# Shaping a minibinder for a Streptomyces plasmid stabilization protein

A tryptophan on a strand is the only aromatic residue in an otherwise helical site on the target, a plasmid stabilization protein from Streptomyces. The binder is a 94-residue miniprotein. All structures and outcomes here are computed predictions, untested by experiment.

Target sequence: MSHEVVWETDAVNAAAGFLADDPAGLRALVDGIDALATEQRPKNSAPWGTDKRRLRVGRYRAIYRIDDGTVTVLVLHVGRGAAA

Starting binder: MEVKLRITRISENTVREEMEIDGEVKVMTGPASDMPKGISKLKVRVKLYKLEGESSGGEVLVRISASEEIASIFKKIPNLVVAAAKREAAKANQ

In silico complex, binder last:
Amino acid sequence: MSHEVVWETDAVNAAAGFLADDPAGLRALVDGIDALATEQRPKNSAPWGTDKRRLRVGRYRAIYRIDDGTVTVLVLHVGRGAAA
Amino acid sequence: MEVKLRITRISENTVREEMEIDGEVKVMTGPASDMPKGISKLKVRVKLYKLEGESSGGEVLVRISASEEIASIFKKIPNLVVAAAKREAAKANQ
Repeated sequence: MSHEVVWETDAVNAAAGFLADDPAGLRALVDGIDALATEQRPKNSAPWGTDKRRLRVGRYRAIYRIDDGTVTVLVLHVGRGAAA
Repeated sequence: MEVKLRITRISENTVREEMEIDGEVKVMTGPASDMPKGISKLKVRVKLYKLEGESSGGEVLVRISASEEIASIFKKIPNLVVAAAKREAAKANQ
């Protein structure tokens, strides 16, 4: 079953910043997040707190929540490590 | 490839956001705060894409020129175009 991937405002705003200075890295992160639609618990993710998961793609990470009732993956935050 | 965004104020608190990427049109409703301020006559190169903005009479037009690879990011996150426009407008106002 394919889940709808929805980005919260904070995550979208962070993505806009990453697009401005690292479009290739952001593209990889977005592809990894898009894949959550069909596989919500990939090997490059792990539990995060009580009801969330953390996905890692290169230097980026996304914090997301799976809602099977609404068939939705909600992307709450995206971030990256210090500038290389 | 070209990404086009038209933001039109439709009420005190709400705007209509029309986006066209590669012939595909998506229409959304958003809060009035999505309207970029100070974007008129803006033309900037933002690393791998170029952004141009115009505004008049409660309407904002944004045009982004980018490779297909970069434009596809905007397709996957539709409200990213709005966020990018607001970000660049804010930078220009500094």

At the start, the binder's first helix lies against target Leu19, Arg27, Val30 and Asp31. The following loop reaches target Trp7, and the second helix covers the target from Val12 to Leu19. Each design is compared with the working design, the best so far, which is initially the starting binder. Changes always refer to binder positions.

## Design 1

Problem: Does I73W/N79A improve predicted binding?

Solution: No, it makes predicted binding far worse. Binder Ile73, in the first helix, lay against target Arg27, and binder Asn79, in the second, against target Val12. The variant cannot be placed reliably on the target. Tryptophan may be too bulky here, but the effects of the two changes cannot be separated.

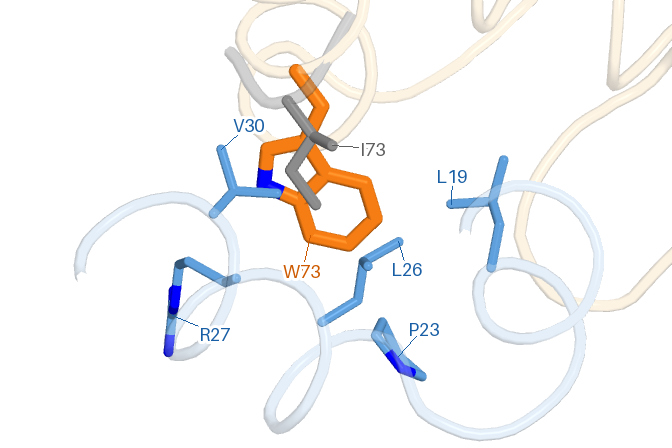
I73W near target Leu19, Pro23, Leu26, Arg27 and Val30, with the old side chain gray, the new one orange and target residues blue. Here and below, any dashes link polar atoms that lie close in one sampled model; the text counts only contacts that most of the models share.

## Design 2

Problem: If E69Y were adopted, would it be worth keeping?

Solution: No, modelled binding declines sharply. Glu69, in the binder's first helix, rested against target Arg27 and formed a salt bridge with it. With tyrosine, no dependable arrangement of the complex emerges. The charge is gone, though fitting a large ring may be the greater difficulty.

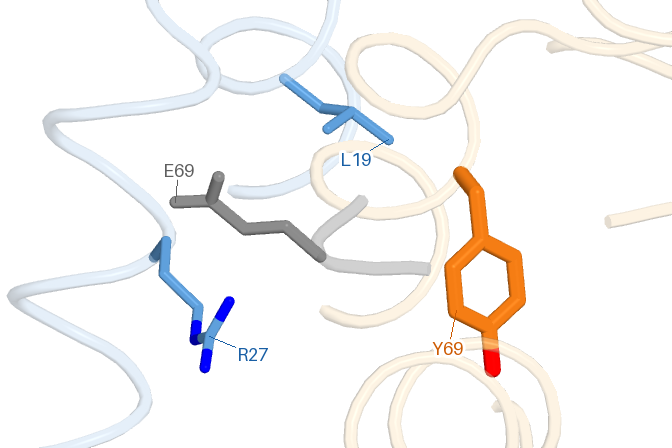
E69Y, laid onto the earlier design's pose, with target Leu19 and Arg27.

## Design 3

Problem: True or false: with R45D/A84V, the binder is predicted to bind less well than the working design.

Solution: False; it is predicted to bind better, and becomes the working design. In the binder's second helix, Ala84 grazed target Ala16, and valine also brushes target Leu19. Binder position 45, on the fourth strand, has no lasting target contact in either form. Valine may fill a nonpolar gap, but the charge reversal could also contribute indirectly.

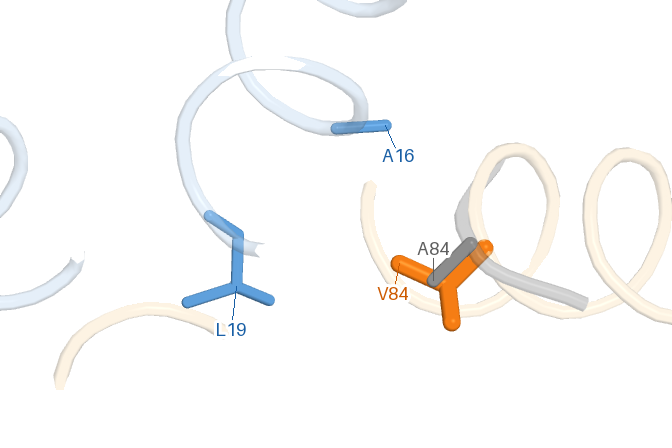
A84V with target Ala16 and Leu19.

## Design 4

Problem: With F74V/K76H, is binding tightened or loosened?

Solution: Seemingly neither, in the prediction. In the binder's first helix, valine gives up Phe74's contact with target Leu19. Histidine loses binder Lys76's salt bridge to target Asp31, but stays against target Val30 and reaches Asp34. The lost contacts appear dispensable, unless the changes offset each other.

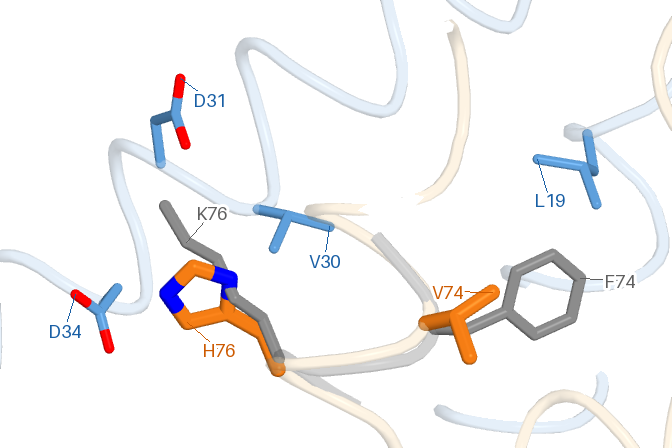
F74V/K76H with target Leu19, Val30, Asp31 and Asp34.

## Design 5

Problem: Does N79L bring about stronger binding than that of the working design?

Solution: Yes, stronger binding is predicted, and N79L is carried forward. In the working design, binder Asn79 only skimmed target Val12, whereas leucine settles against it. This lone change earns the credit, probably because a hydrocarbon side chain suits valine better than a polar amide does.

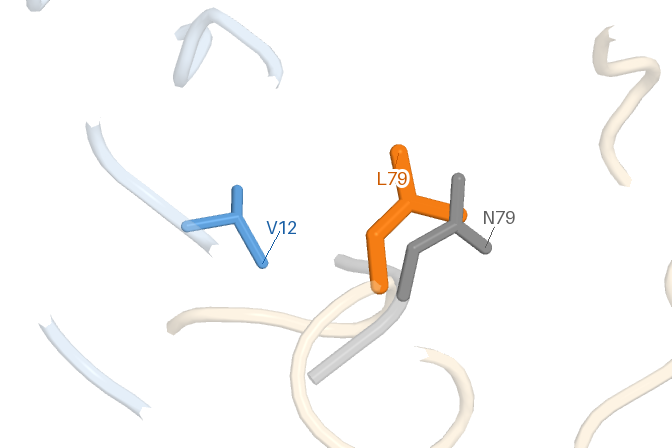
N79L with target Val12.

## Design 6

Problem: Is binding enhanced by the M19I/L48A variant?

Solution: Yes, computed binding is enhanced, and both changes join the working design. Binder loop residue Leu48 lay on target Ala20 and Pro23; alanine just grazes target Leu19 and Ala20. Binder Tyr49, Ile70 and Arg87 gain contacts with target Leu19, Pro23 and Gly17, respectively. Binder position 19, on the second strand, stays out of steady contact. The interface may have resettled, through either change or both.

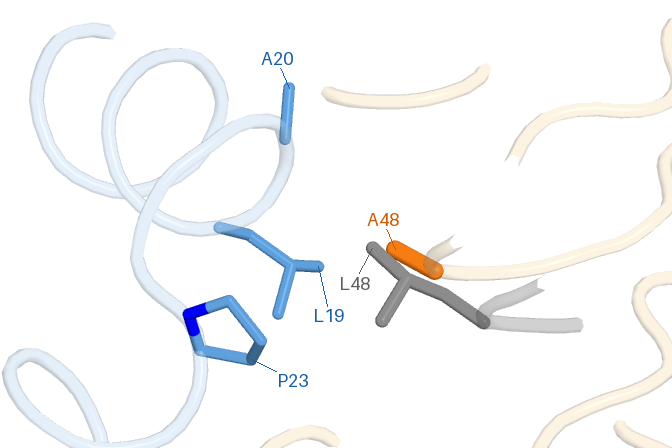
L48A with target Leu19, Ala20 and Pro23.

## Design 7

Problem: Does V46N/I77L improve binding?

Solution: No, it is predicted to be roughly neutral. Binder loop residue Ile77 touched target Trp7 and Val30, and leucine keeps only Trp7. Binder position 46, on the fourth strand, has no stable target contact before or after. A similar aliphatic side chain seems adequate beside the tryptophan ring.

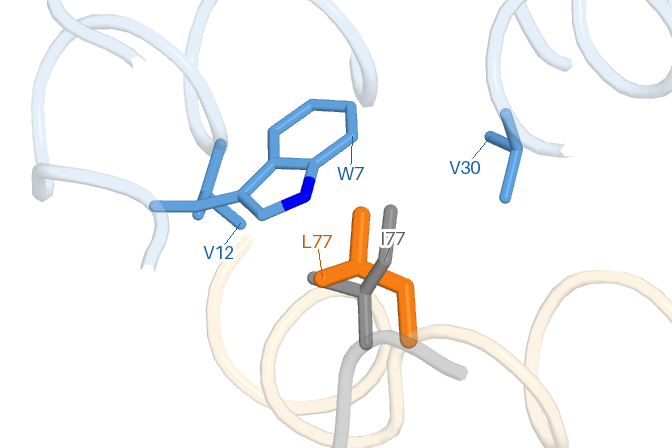
I77L with target Trp7, Val12 and Val30.

## Design 8

Problem: Would A48M/S72R be worth keeping for binding purposes?

Solution: Not especially; modelled binding barely changes. Methionine reaches from the binder's loop onto target Ala20 and Pro23, while binder Ile70 loses that proline. In the first helix, arginine gives up binder Ser72's faint contact with target Arg27. The gains and losses may cancel.

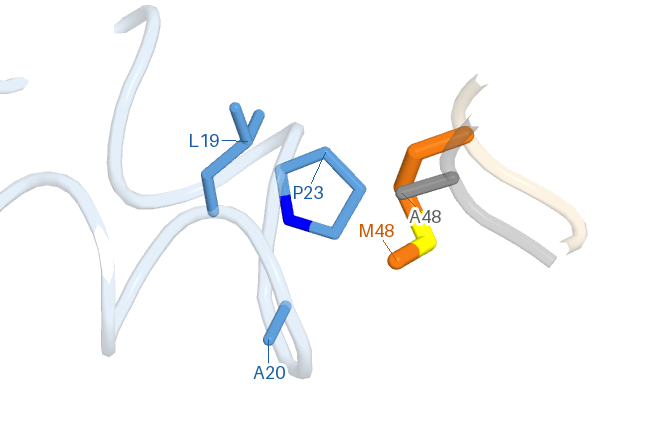
A48M with target Leu19, Ala20 and Pro23.

## Design 9

Problem: True or false: with E69N/A83L, the binder no longer binds as well as the working design in the prediction.

Solution: False; it is expected to bind about as well. Binder Asn69 trades glutamate's packing against target Arg27 for a backbone hydrogen bond to it. In the second helix, binder Leu83 keeps alanine's contact with target Val12 and adds Asn13. A negative charge at position 69 appears unnecessary, at least in this pairing.

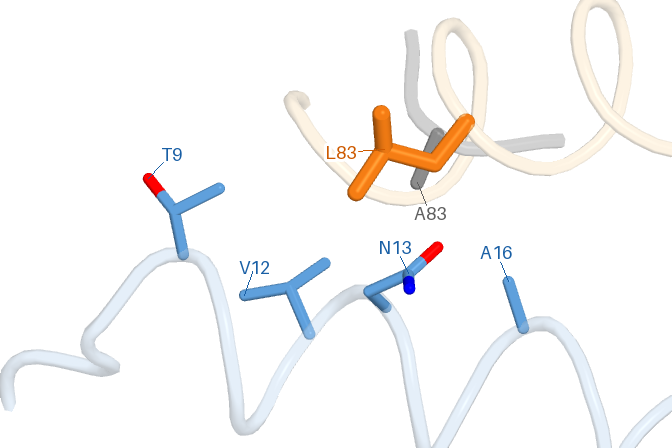
A83L with target Thr9, Val12, Asn13 and Ala16.

## Design 10

Problem: With Y49V, is binding tightened or loosened?

Solution: Greatly loosened, by the look of the prediction. Tyr49, on the binder's fifth strand, leaned on target Leu19, and the shorter valine makes no consistent contact. That contact also vanished in design 3 without evident harm, so the ring may have a further role, perhaps bracing the binder's own fold.

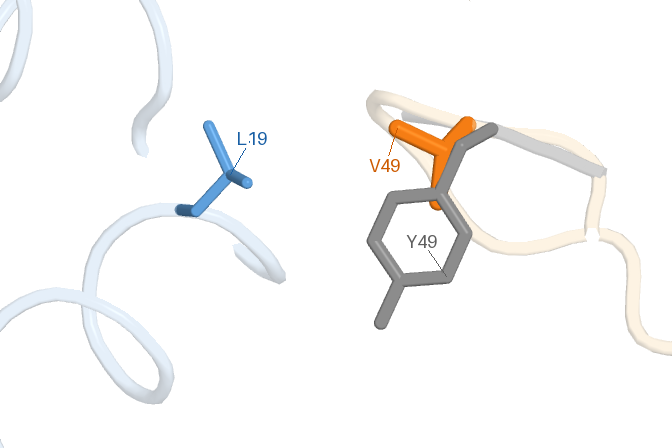
Y49V with target Leu19.

## Design 11

Problem: Does I73V/I77R give stronger binding than the working design?

Solution: No, predicted binding weakens greatly. Binder Val73 keeps target Arg27 but exchanges Leu26 for Leu19. Binder Arg77 stays on target Trp7 and forms a salt bridge with Asp34, but leaves Val30. The new ion pair seemingly cannot make up for disturbed nonpolar packing, though either change could be responsible.

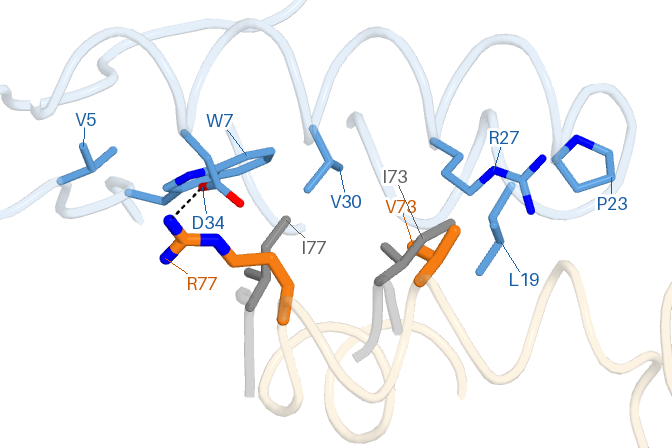
I73V/I77R with target residues including Trp7, Leu19, Arg27, Val30 and Asp34.

## Design 12

Problem: Is binding enhanced by E69G/L80F?

Solution: No, computed binding is diminished. Leu80, in the binder's second helix, covered target Val12, Ala15 and Ala16. Phenylalanine adds target Trp7 and Leu26, but binder Ile73 loses Leu26. Binder Gly69 meets target Arg27 through a backbone hydrogen bond in place of packing. The ring may crowd its neighbors, and glycine may destabilize the first helix.

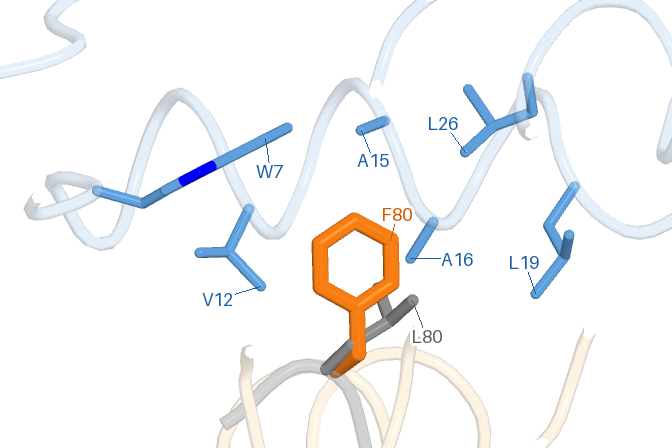
L80F with target Trp7, Val12, Ala15, Ala16, Leu19 and Leu26.

## Design 13

Problem: Does I73V/L80F improve binding?

Solution: No, it makes modelled binding far worse. Binder Val73 retains target Arg27 and shifts from Leu26 to Val30, while binder Phe80 gains target Trp7 and loses Ala16. Both designs containing I73V fare very poorly, suggesting that isoleucine's extra carbon matters, although neither isolates it.

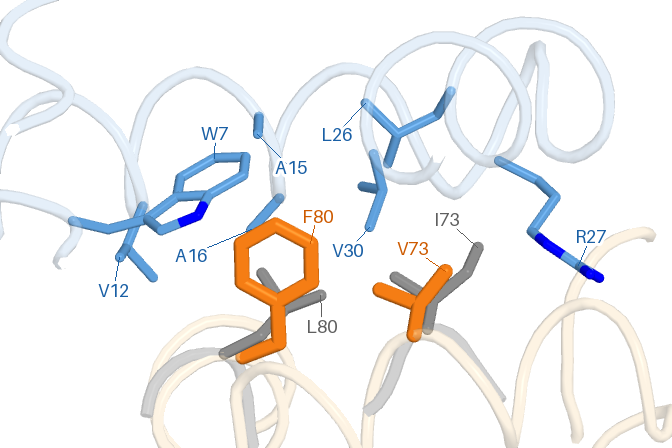
I73V/L80F with target Trp7, Val12, Ala15, Ala16, Leu26, Arg27 and Val30.

## Design 14

Problem: If L80F/R87M were adopted, would it be worth keeping?

Solution: No, predicted binding declines. In the second helix, binder Met87 preserves arginine's contacts with target Ala16 and Gly17. Binder Phe80 again reaches target Trp7, while binder Ile73 and Lys76 lose target Leu26 and Val30, respectively. The recurring decline points to an oversized ring at position 80, though L80F always has a partner change.

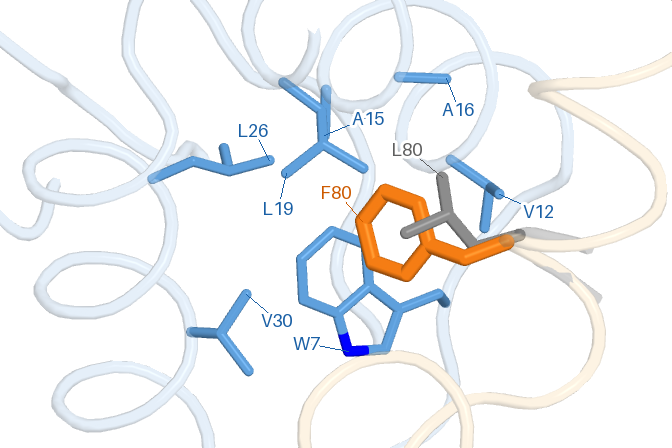
L80F with target Trp7, Val12, Ala15, Ala16, Leu19, Leu26 and Val30.

## Design 15

Problem: True or false: with F74M, predicted binding falls below that of the working design.

Solution: False; it is predicted to hold about level. Binder Phe74 sat against target Leu19, which methionine only brushes, and binder Tyr49 also loses that leucine. A flexible nonpolar side chain apparently serves as well as a ring at position 74.

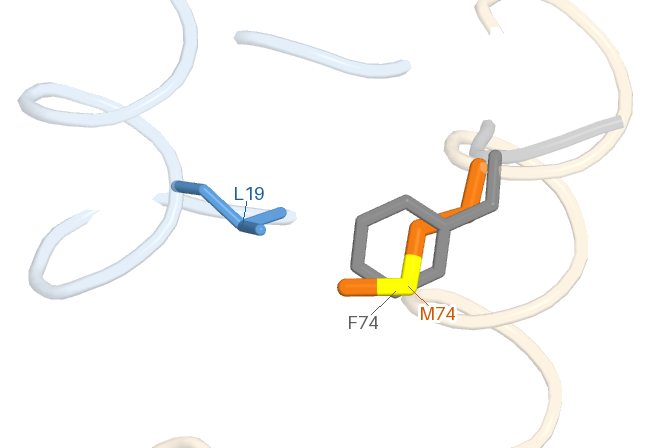
F74M with target Leu19.

## Design 16

Problem: With L79V, is binding tightened or loosened?

Solution: Seemingly neither, as modelled. Binder Leu79 touches target Val12 only lightly in the current working design, and valine rests more fully against it. Together with design 5, this suggests that nonpolar character matters more here than exact shape.

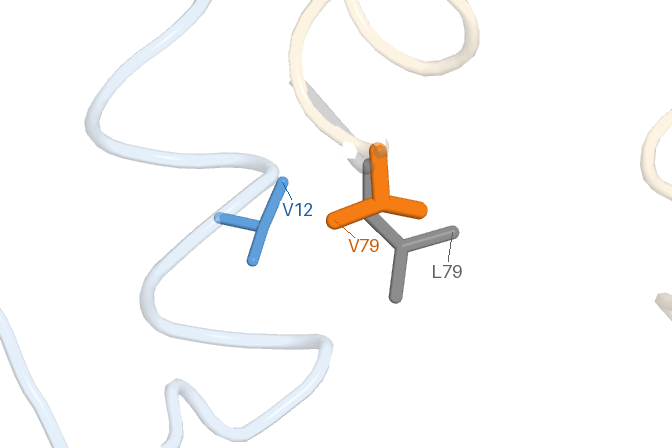
L79V with target Val12.

## Design 17

Problem: Does Y49V/I70Y bring about stronger binding than that of the working design?

Solution: No, computed binding is far weaker. Binder Tyr49 and first-helix Ile70 both lay against target Leu19. Valine now scarcely reaches it, and binder Tyr70 leaves it, keeping target Pro23 and adding Ala24. Y49V alone produces a large decline, so the effect of I70Y remains unclear.

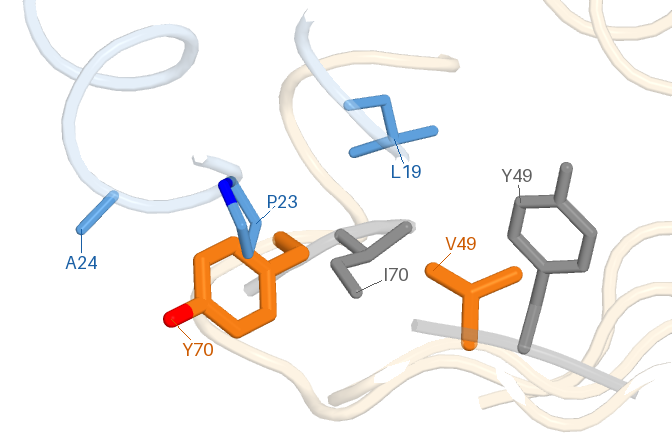
Y49V/I70Y with target Leu19, Pro23 and Ala24.

## What this target wants from a binder

The best overall is design 6, which carries M19I/R45D/L48A/N79L/A84V and is predicted to bind far better than the start.

Final binder: MEVKLRITRISENTVREEIEIDGEVKVMTGPASDMPKGISKLKVDVKAYKLEGESSGGEVLVRISASEEIASIFKKIPLLVVAVAKREAAKANQ

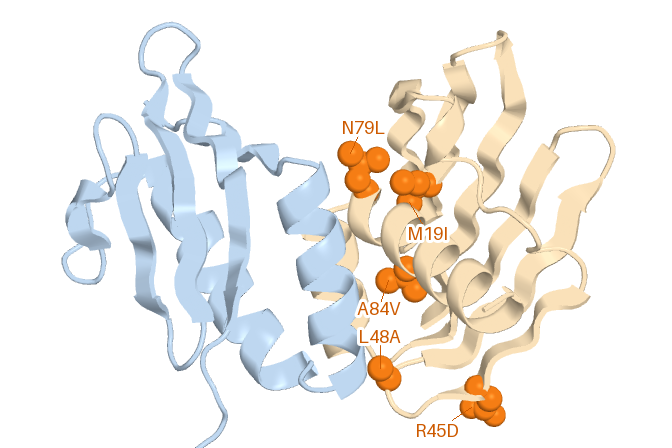
The whole final complex, with the target pale blue, the binder pale orange and side chains that differ from the start as orange spheres.

The predictions favor a largely aliphatic binder face: Ile73 against target Leu26 and Arg27, isoleucine or leucine at 77 against target Trp7, and Leu80 over target Val12, Ala15 and Ala16. Leucine or valine suits binder position 79, beside target Val12. Around target Leu19, they favor keeping binder Tyr49, accompanied by Ile70, while position 74 is more forgiving. Binder Asp45 with Val84, and Ile19 with Ala48, are supported only as pairs.

Salt bridges appear secondary. Binder Lys76 pairs with target Asp31 and Asp34 in the final complex, yet designs with histidine there or asparagine at 69 hold level.

The predictions argue directly against tyrosine at binder position 69 and valine at 49. With less certainty, because these changes came with others, they also disfavor tryptophan or valine at 73, arginine at 77 and phenylalanine at 80.